Biochemist: The target is the ATP-dependent Clp protease adapter protein ClpS from Campylobacterota: MSNEIEIELNEDLEVEEPKKYNVFLLNDDYSTMDFVIDVLVKVFRKTNSEAETIMLNIHNNGKGLCGVYSFEIASTKVAQVKTMSREKGFPLKAVMEEE

The starting nanobody, numbered sequentially, is: QVQLVESGGGLVRTGGSLRLSCAASGSISRFFMYKWYRQAPGLQREWIATILFYPIVKYASSVEGRFTGSRENEETVYLYLNNLEPEDTAVYYCEVEIFGKKQSYWGQGTQVTVSS

Modelled complex:
């Protein structure tokens, strides 16, 4: 006795593009520029030139876009900034928002 | 609470050179962007250079190629004035913008006089 199970996979499900999240560094009154650059280099993997450009955006607009990531990566970046800021005694924050 | 002090001005002959210094001090280390200006008697103050973090320096066309800006650290910038001409005679001012603030601070200026 052969029992042939033919499973018809229904391909009518639409695959949504994964949501992307912007990660910004926010200005504050106490974090040093050297610390902000250190975060941009170590957490966001920026060159010094890219970091200076992002710092100009923070200066002018109160926030600077550091990258666009999946939810999980963006959450990790925000947590890494929080950890570094706490360790060095600075109030620097990152926030994430849907693109 | 922010102080900005220019120095290095003086009297120099046409074709000579000077190095101006701008030193900032205050309670926090957030000196972000330095600008050099000059003002000749009877004229409006003229922007001449902007110094961000190295290597970003921007110049007014009137001084490009003759003046060079540099930054030693967060608190100190220089302006090298080369091939000076009588028309460069002015009081030279430094301005600093504090990171994330719209407020700027100015020094008292340093006189540059270029003789024929």
């Amino acid at each position: 006795m052969s029992n042939e199970i033919e499973i018809e996979l229904n391909e009518d499900l639409e695959v949504e593009e994964p949501k992307k999240y912007n990660v910004f560094l926010l200005n504050d009154d106490y974090s040093t520029m050297d610390f902000v650059i250190d975060v941009l280099v170590k957490v966001f993997r920026k060159t010094n030139s890219e970091a200076e450009t992002i710092m100009l955006n923070i200066h002018n607009n109160g926030k600077g876009l550091c990258g666009v990531y999946s939810f999980e990566i963006a959450s990790t970046k925000v947590a890494q900034v929080k950890t570094m800021s706490r360790e060095k005694g600075f109030p620097l924050k990152a926030v994430m928002e849907e693109e | 609470q922010v102080q900005l002090v220019e120095s290095g001005g003086g009297l120099v002959r046409t074709g000579g050179s000077l190095r101006l210094s701008c030193a900032a001090s205050g309670s926090i280390s957030r000196f972000f962007m330095y600008k050099w200006y000059r003002q000749a008697p009877g004229l409006q103050r003229e922007w001449i250079a902007t110094i961000l973090f190295y290597p970003i320096v921007k110049y007014a066309s009137s001084v490009e190629g003759r003046f060079t800006g540099s930054r030693e650290n967060e608190e100190t910038v220089y302006l090298y004035l080369n091939n000076l001409e009588p028309e460069d005679t002015a009081v030279y001012y430094c301005e600093v913008e504090i990171f994330g603030k719209k407020q700027s601070y100015w020094g008292q200026g340093t006189q540059v006089t270029v003789s024929s």

Structural biologist: All structures and binding effects here are computed, and would need confirming by experiment.

Biochemist: Will ClpS be bound less tightly after F32R and L52P?

Structural biologist: Yes, far less tightly, by prediction. The binder's Phe32, in CDR1, normally nestles against target Met33, Met55, Leu56 and His59, while Leu52 in CDR2 grazes Leu56. The mutant has no reliable pose. A charge in that greasy patch or a proline distorting CDR2 could be responsible. The starting design remains our template, the best so far.

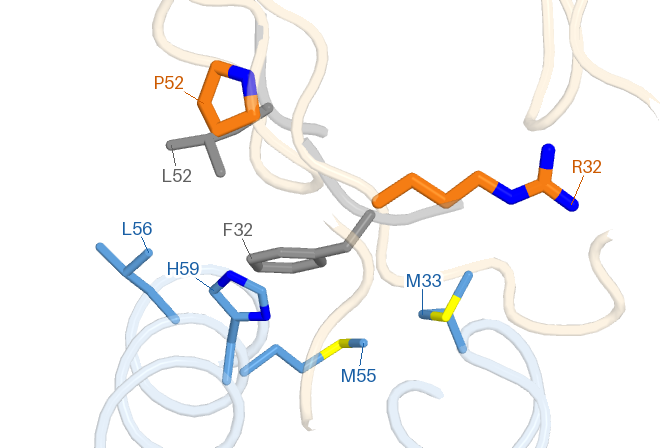
F32R and L52P overlaid on the template's pose, with old side chains gray, new ones orange, and target Met33, Met55, Leu56 and His59 blue. The close-ups each come from a single predicted structure, whose polar contacts are dashed; the text counts only contacts that most of the models share.

Biochemist: Is the F31T, Y54S mutant a tighter or looser binder than the template?

Structural biologist: Much looser, as modelled. In CDR1, Thr31 meets target Thr32 where Phe31 brushed Met33. In CDR2, Ser54 loses the backbone hydrogen bond that Tyr54 made to target Glu52. The binder shifts, and its Arg30 loses contacts with target Asn27, Asp28 and Asp29, which may outweigh new packing elsewhere.

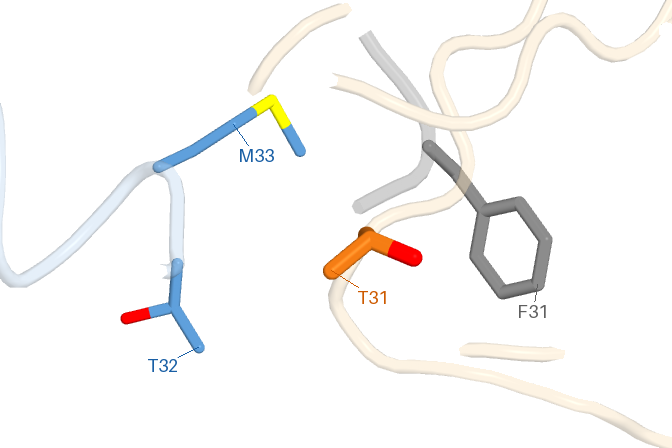
F31T beside target Thr32 and Met33.

Biochemist: What would you anticipate from F32W with I98L?

Structural biologist: A large decline in predicted binding. The binder's Trp32 reaches the same four target residues as phenylalanine, while position 98 in CDR3 loses its backbone hydrogen bond to target His59. The larger ring may fit less well, but this pair cannot separate the two effects.

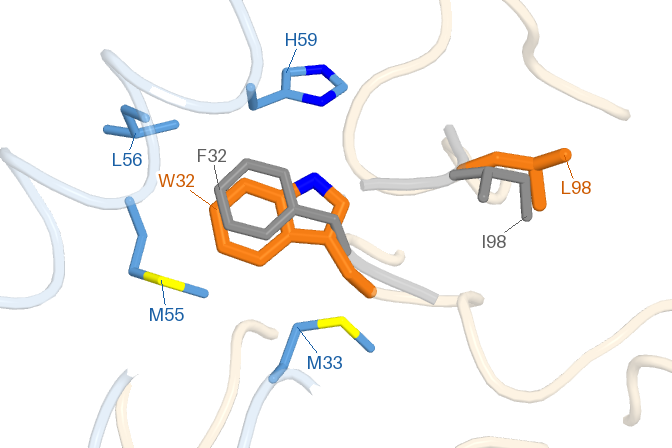
F32W and I98L with target Met33, Met55, Leu56 and His59.

Biochemist: How do F31Y and G100T look for binding?

Structural biologist: Poor; computed binding deteriorates. The binder's Tyr31 still only skims target Met33. In CDR3, Thr100 keeps the backbone bond to target His59 and adds contacts with Asn27 and Asp28. However, the binder's Lys101 loses its salt bridge to target Asp29, and its Arg30 a hydrogen bond to Asn27, so the added side chain may disturb its neighbours.

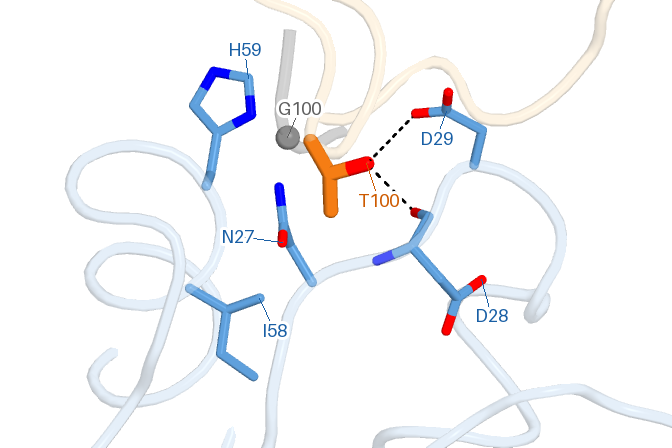
G100T among target Asn27, Asp28, Asp29, Ile58 and His59.

Biochemist: Will E97D with I98L loosen binding?

Structural biologist: No, it should be about equally tight, and the template stays. Both CDR3 positions lose hydrogen bonds to target His59, although the shorter Asp97 still touches it. Those bonds seem dispensable here, which casts suspicion on Trp32 in the earlier pairing with I98L.

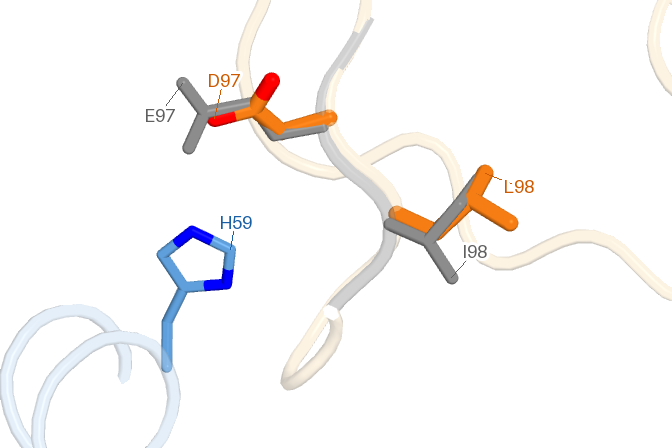
E97D and I98L beside target His59.

Biochemist: Tighter or looser with S29Y and F32W?

Structural biologist: Far looser, in the prediction. Position 29 in CDR1 loses its faint contact with target Thr32 and Met33. The binder's Trp32 keeps phenylalanine's partners, but its Ile98 loses the backbone bond to target His59. Neither Trp32 mutant isolates that ring, though both suggest it is too bulky.

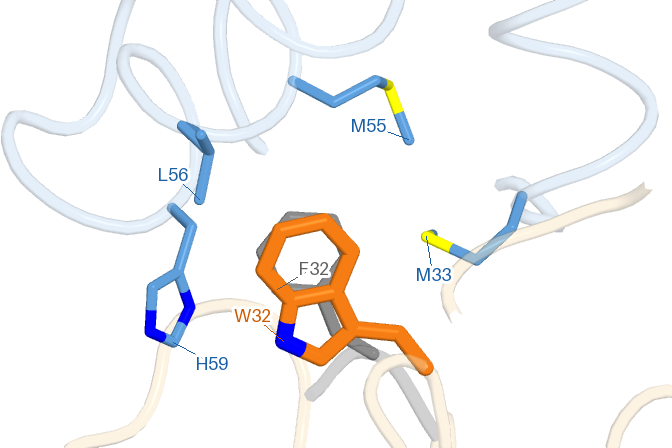
F32W against target Met33, Met55, Leu56 and His59.

Biochemist: What would you expect from F32Y, F99I and K102R together?

Structural biologist: A steep predicted decline. In the template, Phe99 of CDR3 lies against target Met33, Met55, Ile58 and His59, sharing a patch with the binder's Phe32, while its Lys102 just reaches target Asn60. The mutant cannot be placed reliably. Altering both central rings is a plausible cause.

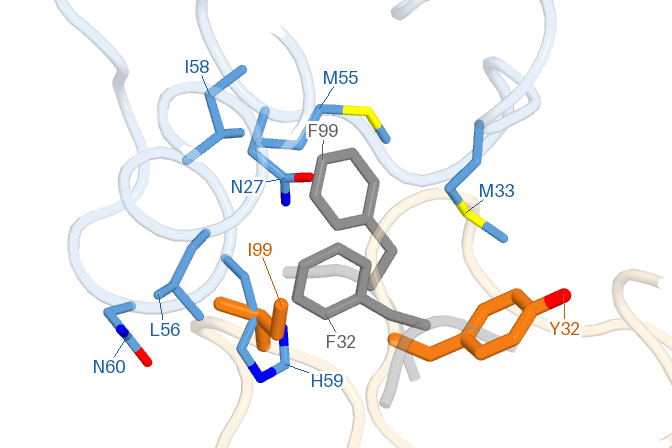
F99I and F32Y overlaid on the template's pose, with target Asn27, Met33, Met55, Leu56, Ile58, His59 and Asn60.

Biochemist: How does Y54L with I98V look?

Structural biologist: Promising: modelled binding improves, and this becomes the template. The binder's Tyr54 offered a backbone bond to target Glu52, whereas Leu54 fits against Ile37, Asn48 and Glu52 on the target's helices. Its Val98 preserves the backbone bond to target His59. Leucine's nonpolar packing is an appealing explanation, though valine may contribute.

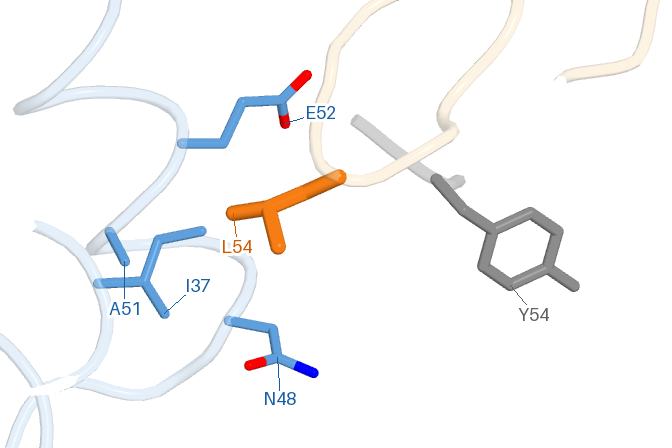
Y54L with target Ile37, Asn48, Ala51 and Glu52.

Biochemist: Will ClpS be held less tightly after K101R?

Structural biologist: No, about equally tightly by prediction, so lysine stays. Either positive side chain at this CDR3 position forms a salt bridge with target Asp29. The binder's Val98 loses its backbone bond to target His59 at no evident cost.

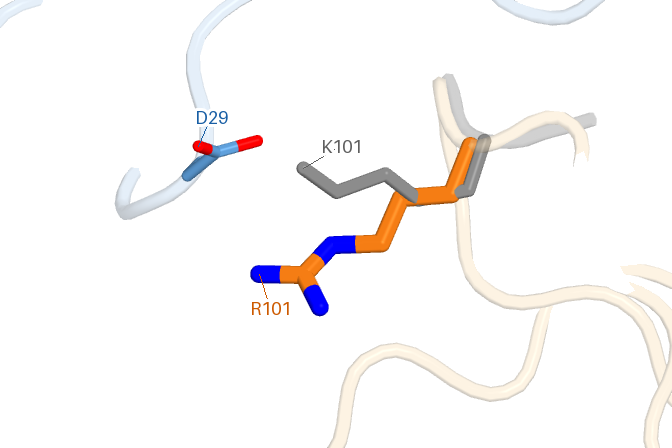
K101R beside target Asp29.

Biochemist: Relative to the template, is F31M tighter or looser?

Structural biologist: Neither; computed affinity roughly matches, and the binder keeps Phe31. Both side chains only graze target Met33, so exchanging one hydrophobic group for another probably matters little at this edge.

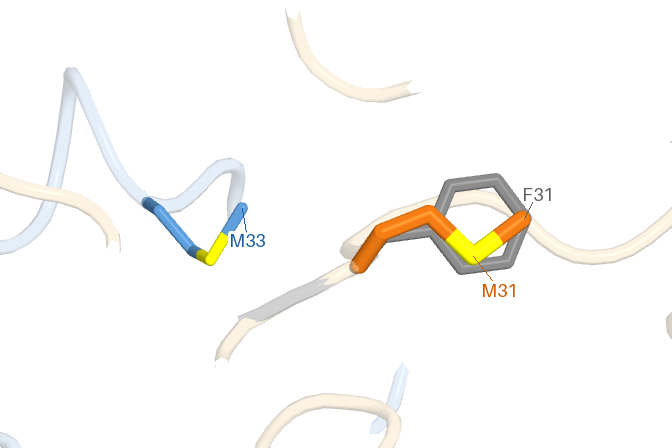
F31M beside target Met33.

Biochemist: What outcome would you anticipate for F53Y?

Structural biologist: An improvement in predicted binding, giving a new template. This CDR2 ring still rests on target Met33, Asp34 and Ile37, and now hydrogen-bonds to Asp34. The added hydroxyl probably suits a spot where a carboxylate borders nonpolar surface. The gain comes even though the binder's Arg30 loses bonds to target Asn27 and Asp29.

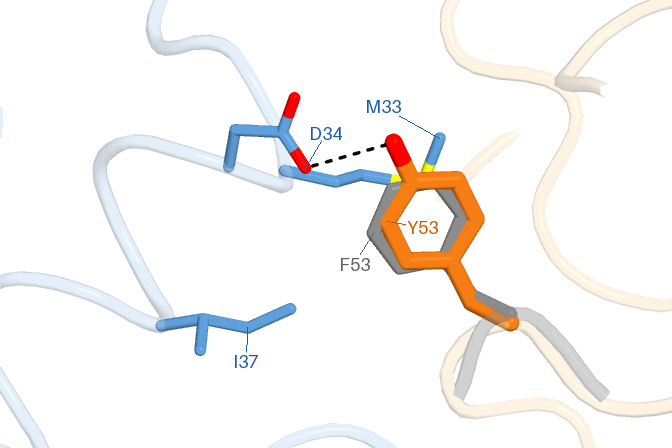
F53Y with target Met33, Asp34 and Ile37.

Biochemist: How do F31M, I56R and K102Q look?

Structural biologist: Unremarkable, with modelled binding essentially unchanged, so none is kept. In CDR2, Arg56 adds a salt bridge to target Glu52, which Ile56 simply leaned on. The binder's Met31 and Gln102 remain peripheral. Perhaps the new charge pair only just repays the cost of shedding water.

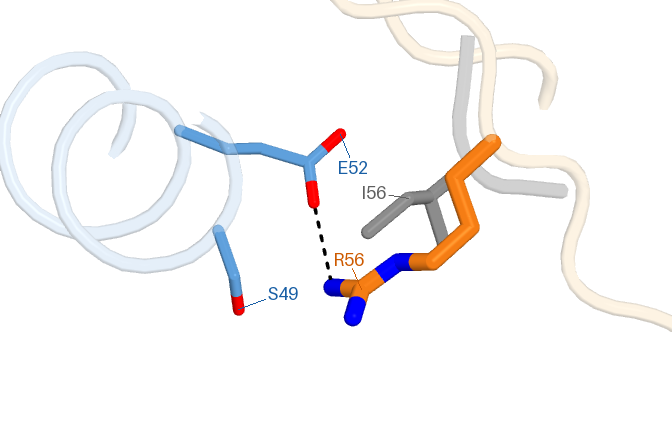
I56R near target Ser49 and Glu52.

Biochemist: Will binding be weaker after F99E?

Structural biologist: Yes, it is predicted to be far weaker. The binder loses the ring that covered target Met33, Met55, Ile58 and His59, and no convincing pose emerges. Burying a carboxylate against that largely hydrophobic surface is probably costly.

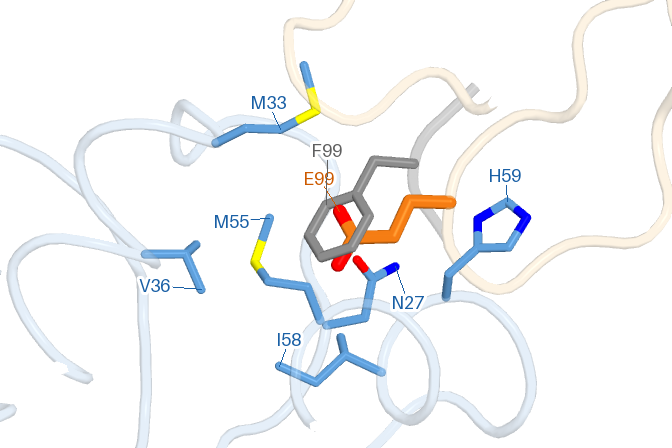
F99E overlaid on the template's pose, with target Asn27, Met33, Val36, Met55, Ile58 and His59.

Biochemist: Is the E97L, F99N mutant tighter or looser?

Structural biologist: Much looser, as computed. It removes the binder's Glu97, which hydrogen-bonded to target His59, along with the Phe99 ring. Its new contacts are too uncertain to describe. Small, polar asparagine probably cannot replace aromatic packing, though leucine may share the blame.

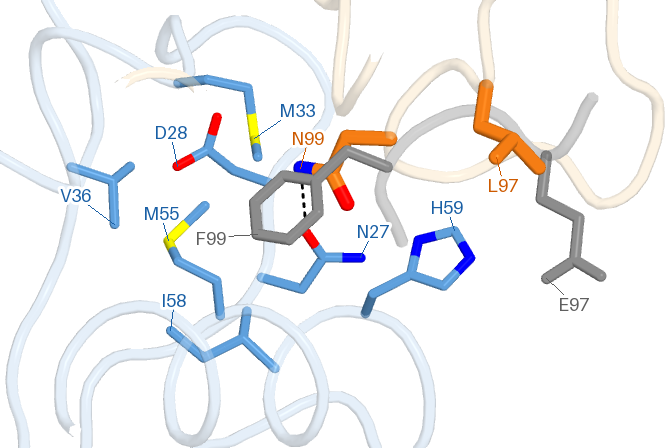
F99N and E97L with target Asn27, Asp28, Met33, Val36, Met55, Ile58 and His59.

Biochemist: And if you combined Y53W, I56R and E97L?

Structural biologist: I would expect a large decline. The binder's Trp53 loses tyrosine's bond to target Asp34 and reaches toward Glu52 and Met55. Its Leu97 touches target His59 without a hydrogen bond, and its Arg30 leaves the target's loop for Asp34. A salt bridge from binder Arg56 to target Glu52 apparently cannot compensate.

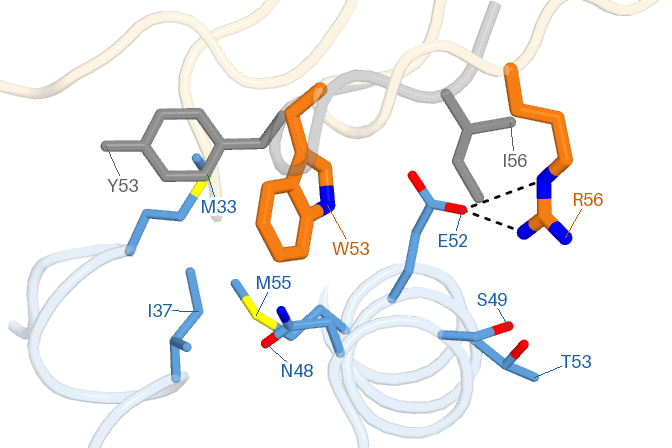
Y53W and I56R with target Met33, Ile37, Asn48, Ser49, Glu52, Thr53 and Met55.

Biochemist: How does L54V with G100D look?

Structural biologist: Very poor; predicted binding falls sharply, with no dependable pose. The template's Leu54 contacts target Ile37, Ala51 and Glu52, and its Gly100 backbone bonds to His59. Valine may be too short, while aspartate may crowd the loop or repel target Asp28 and Asp29.

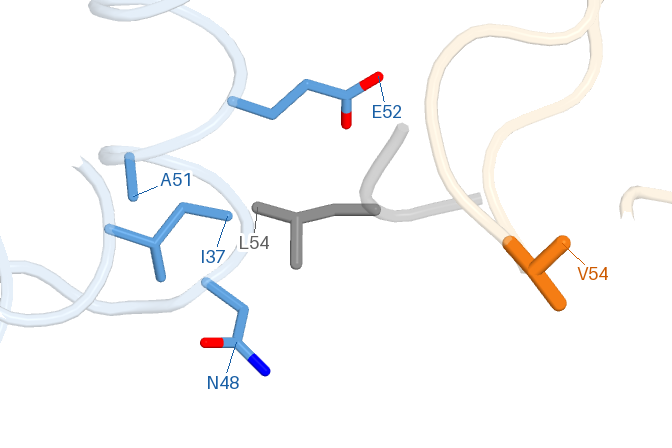
L54V overlaid on the template's pose, with target Ile37, Asn48, Ala51 and Glu52.

Biochemist: Will ClpS be bound less tightly after R30I?

Structural biologist: Yes, less tightly in the model. Arg30 in CDR1 hydrogen-bonds to the backbone of target Asp28 and Ser31 and lies against Asp29 and Met33. Isoleucine retains only the Met33 contact, suggesting that this target loop prefers a long hydrogen-bond donor.

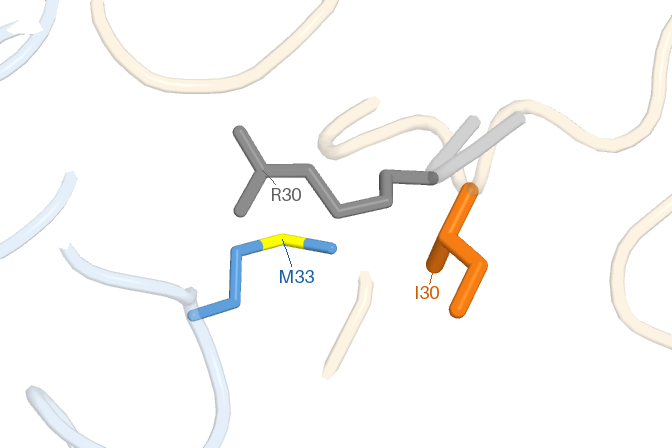
R30I beside target Met33, with the template overlaid on the mutant's pose.

Biochemist: Tighter or looser with R30H, Y53I and I56H?

Structural biologist: Far looser, by prediction. The binder's His30 touches target Thr32 and Met33 but lacks arginine's bonds to the loop. Its Ile53 abandons the patch around target Asp34 for Glu52 and Met55, and its His56 finds no stable partner. Any of these losses could contribute.

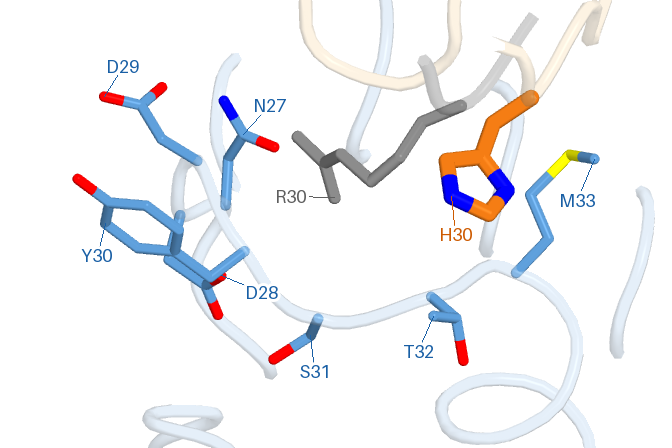
R30H with target Asn27, Asp28, Asp29, Tyr30, Ser31, Thr32 and Met33.

Biochemist: What would you anticipate from P55E, V98T and F99W?

Structural biologist: An improvement in computed binding, so all three are kept. In CDR2, Pro55 had no lasting contact, whereas Glu55 hydrogen-bonds to the backbone of target Ser49 and, through its own backbone, to Glu52. The binder's Trp99 keeps phenylalanine's partners, adds target Val36 and bonds to the Ser31 backbone, as an indole NH can. Its Thr98 loses the backbone bond to target His59. Fuller packing and a freer CDR2 backbone may both help, but no mutation can be credited alone.

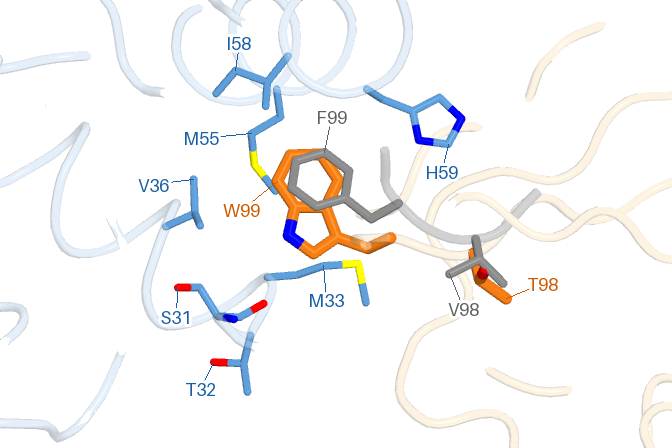
F99W and V98T with target Ser31, Thr32, Met33, Val36, Met55, Ile58 and His59.

Biochemist: Which design is best overall?

Structural biologist: That one, carrying F53Y, Y54L, P55E, I98T and F99W relative to the start, and predicted to bind far better than it: QVQLVESGGGLVRTGGSLRLSCAASGSISRFFMYKWYRQAPGLQREWIATILYLEIVKYASSVEGRFTGSRENEETVYLYLNNLEPEDTAVYYCEVETWGKKQSYWGQGTQVTVSS

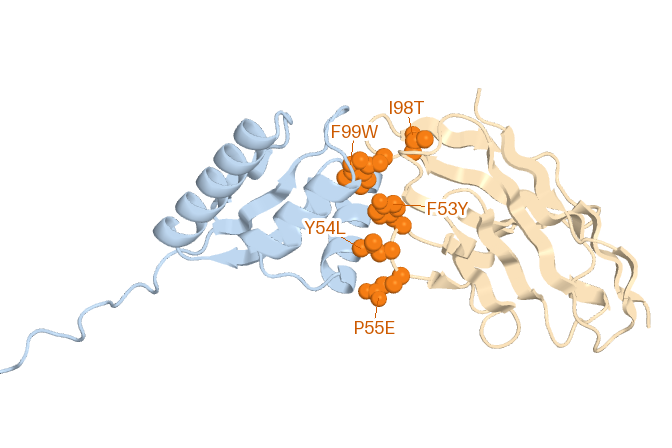
The final complex, with ClpS pale blue, the binder pale orange and side chains that differ from the start as orange spheres.

Biochemist: So what does this target want from a binder?

Structural biologist: The predictions favor an aromatic core, with binder Phe32 and Trp99 covering the patch around target Met33, Met55 and His59. In CDR2 they favor Tyr53, which combines packing with a hydrogen bond to target Asp34, and Leu54 against target Ile37, with the binder's Glu55 reaching target Ser49. Among the gains, only Tyr53 is established by a single mutation. At the rim, the binder's Arg30 supplies hydrogen bonds to the target's loop, and position 100 seems best left as glycine.

They argue against an acid at binder position 99 or isoleucine at 30. Every mutant replacing Phe32 or Gly100, or putting tryptophan or isoleucine at 53, also fares worse, though always alongside other mutations. Methionine at 31, arginine at 101 and an extra salt bridge from 56 bring no evident gain in predicted binding.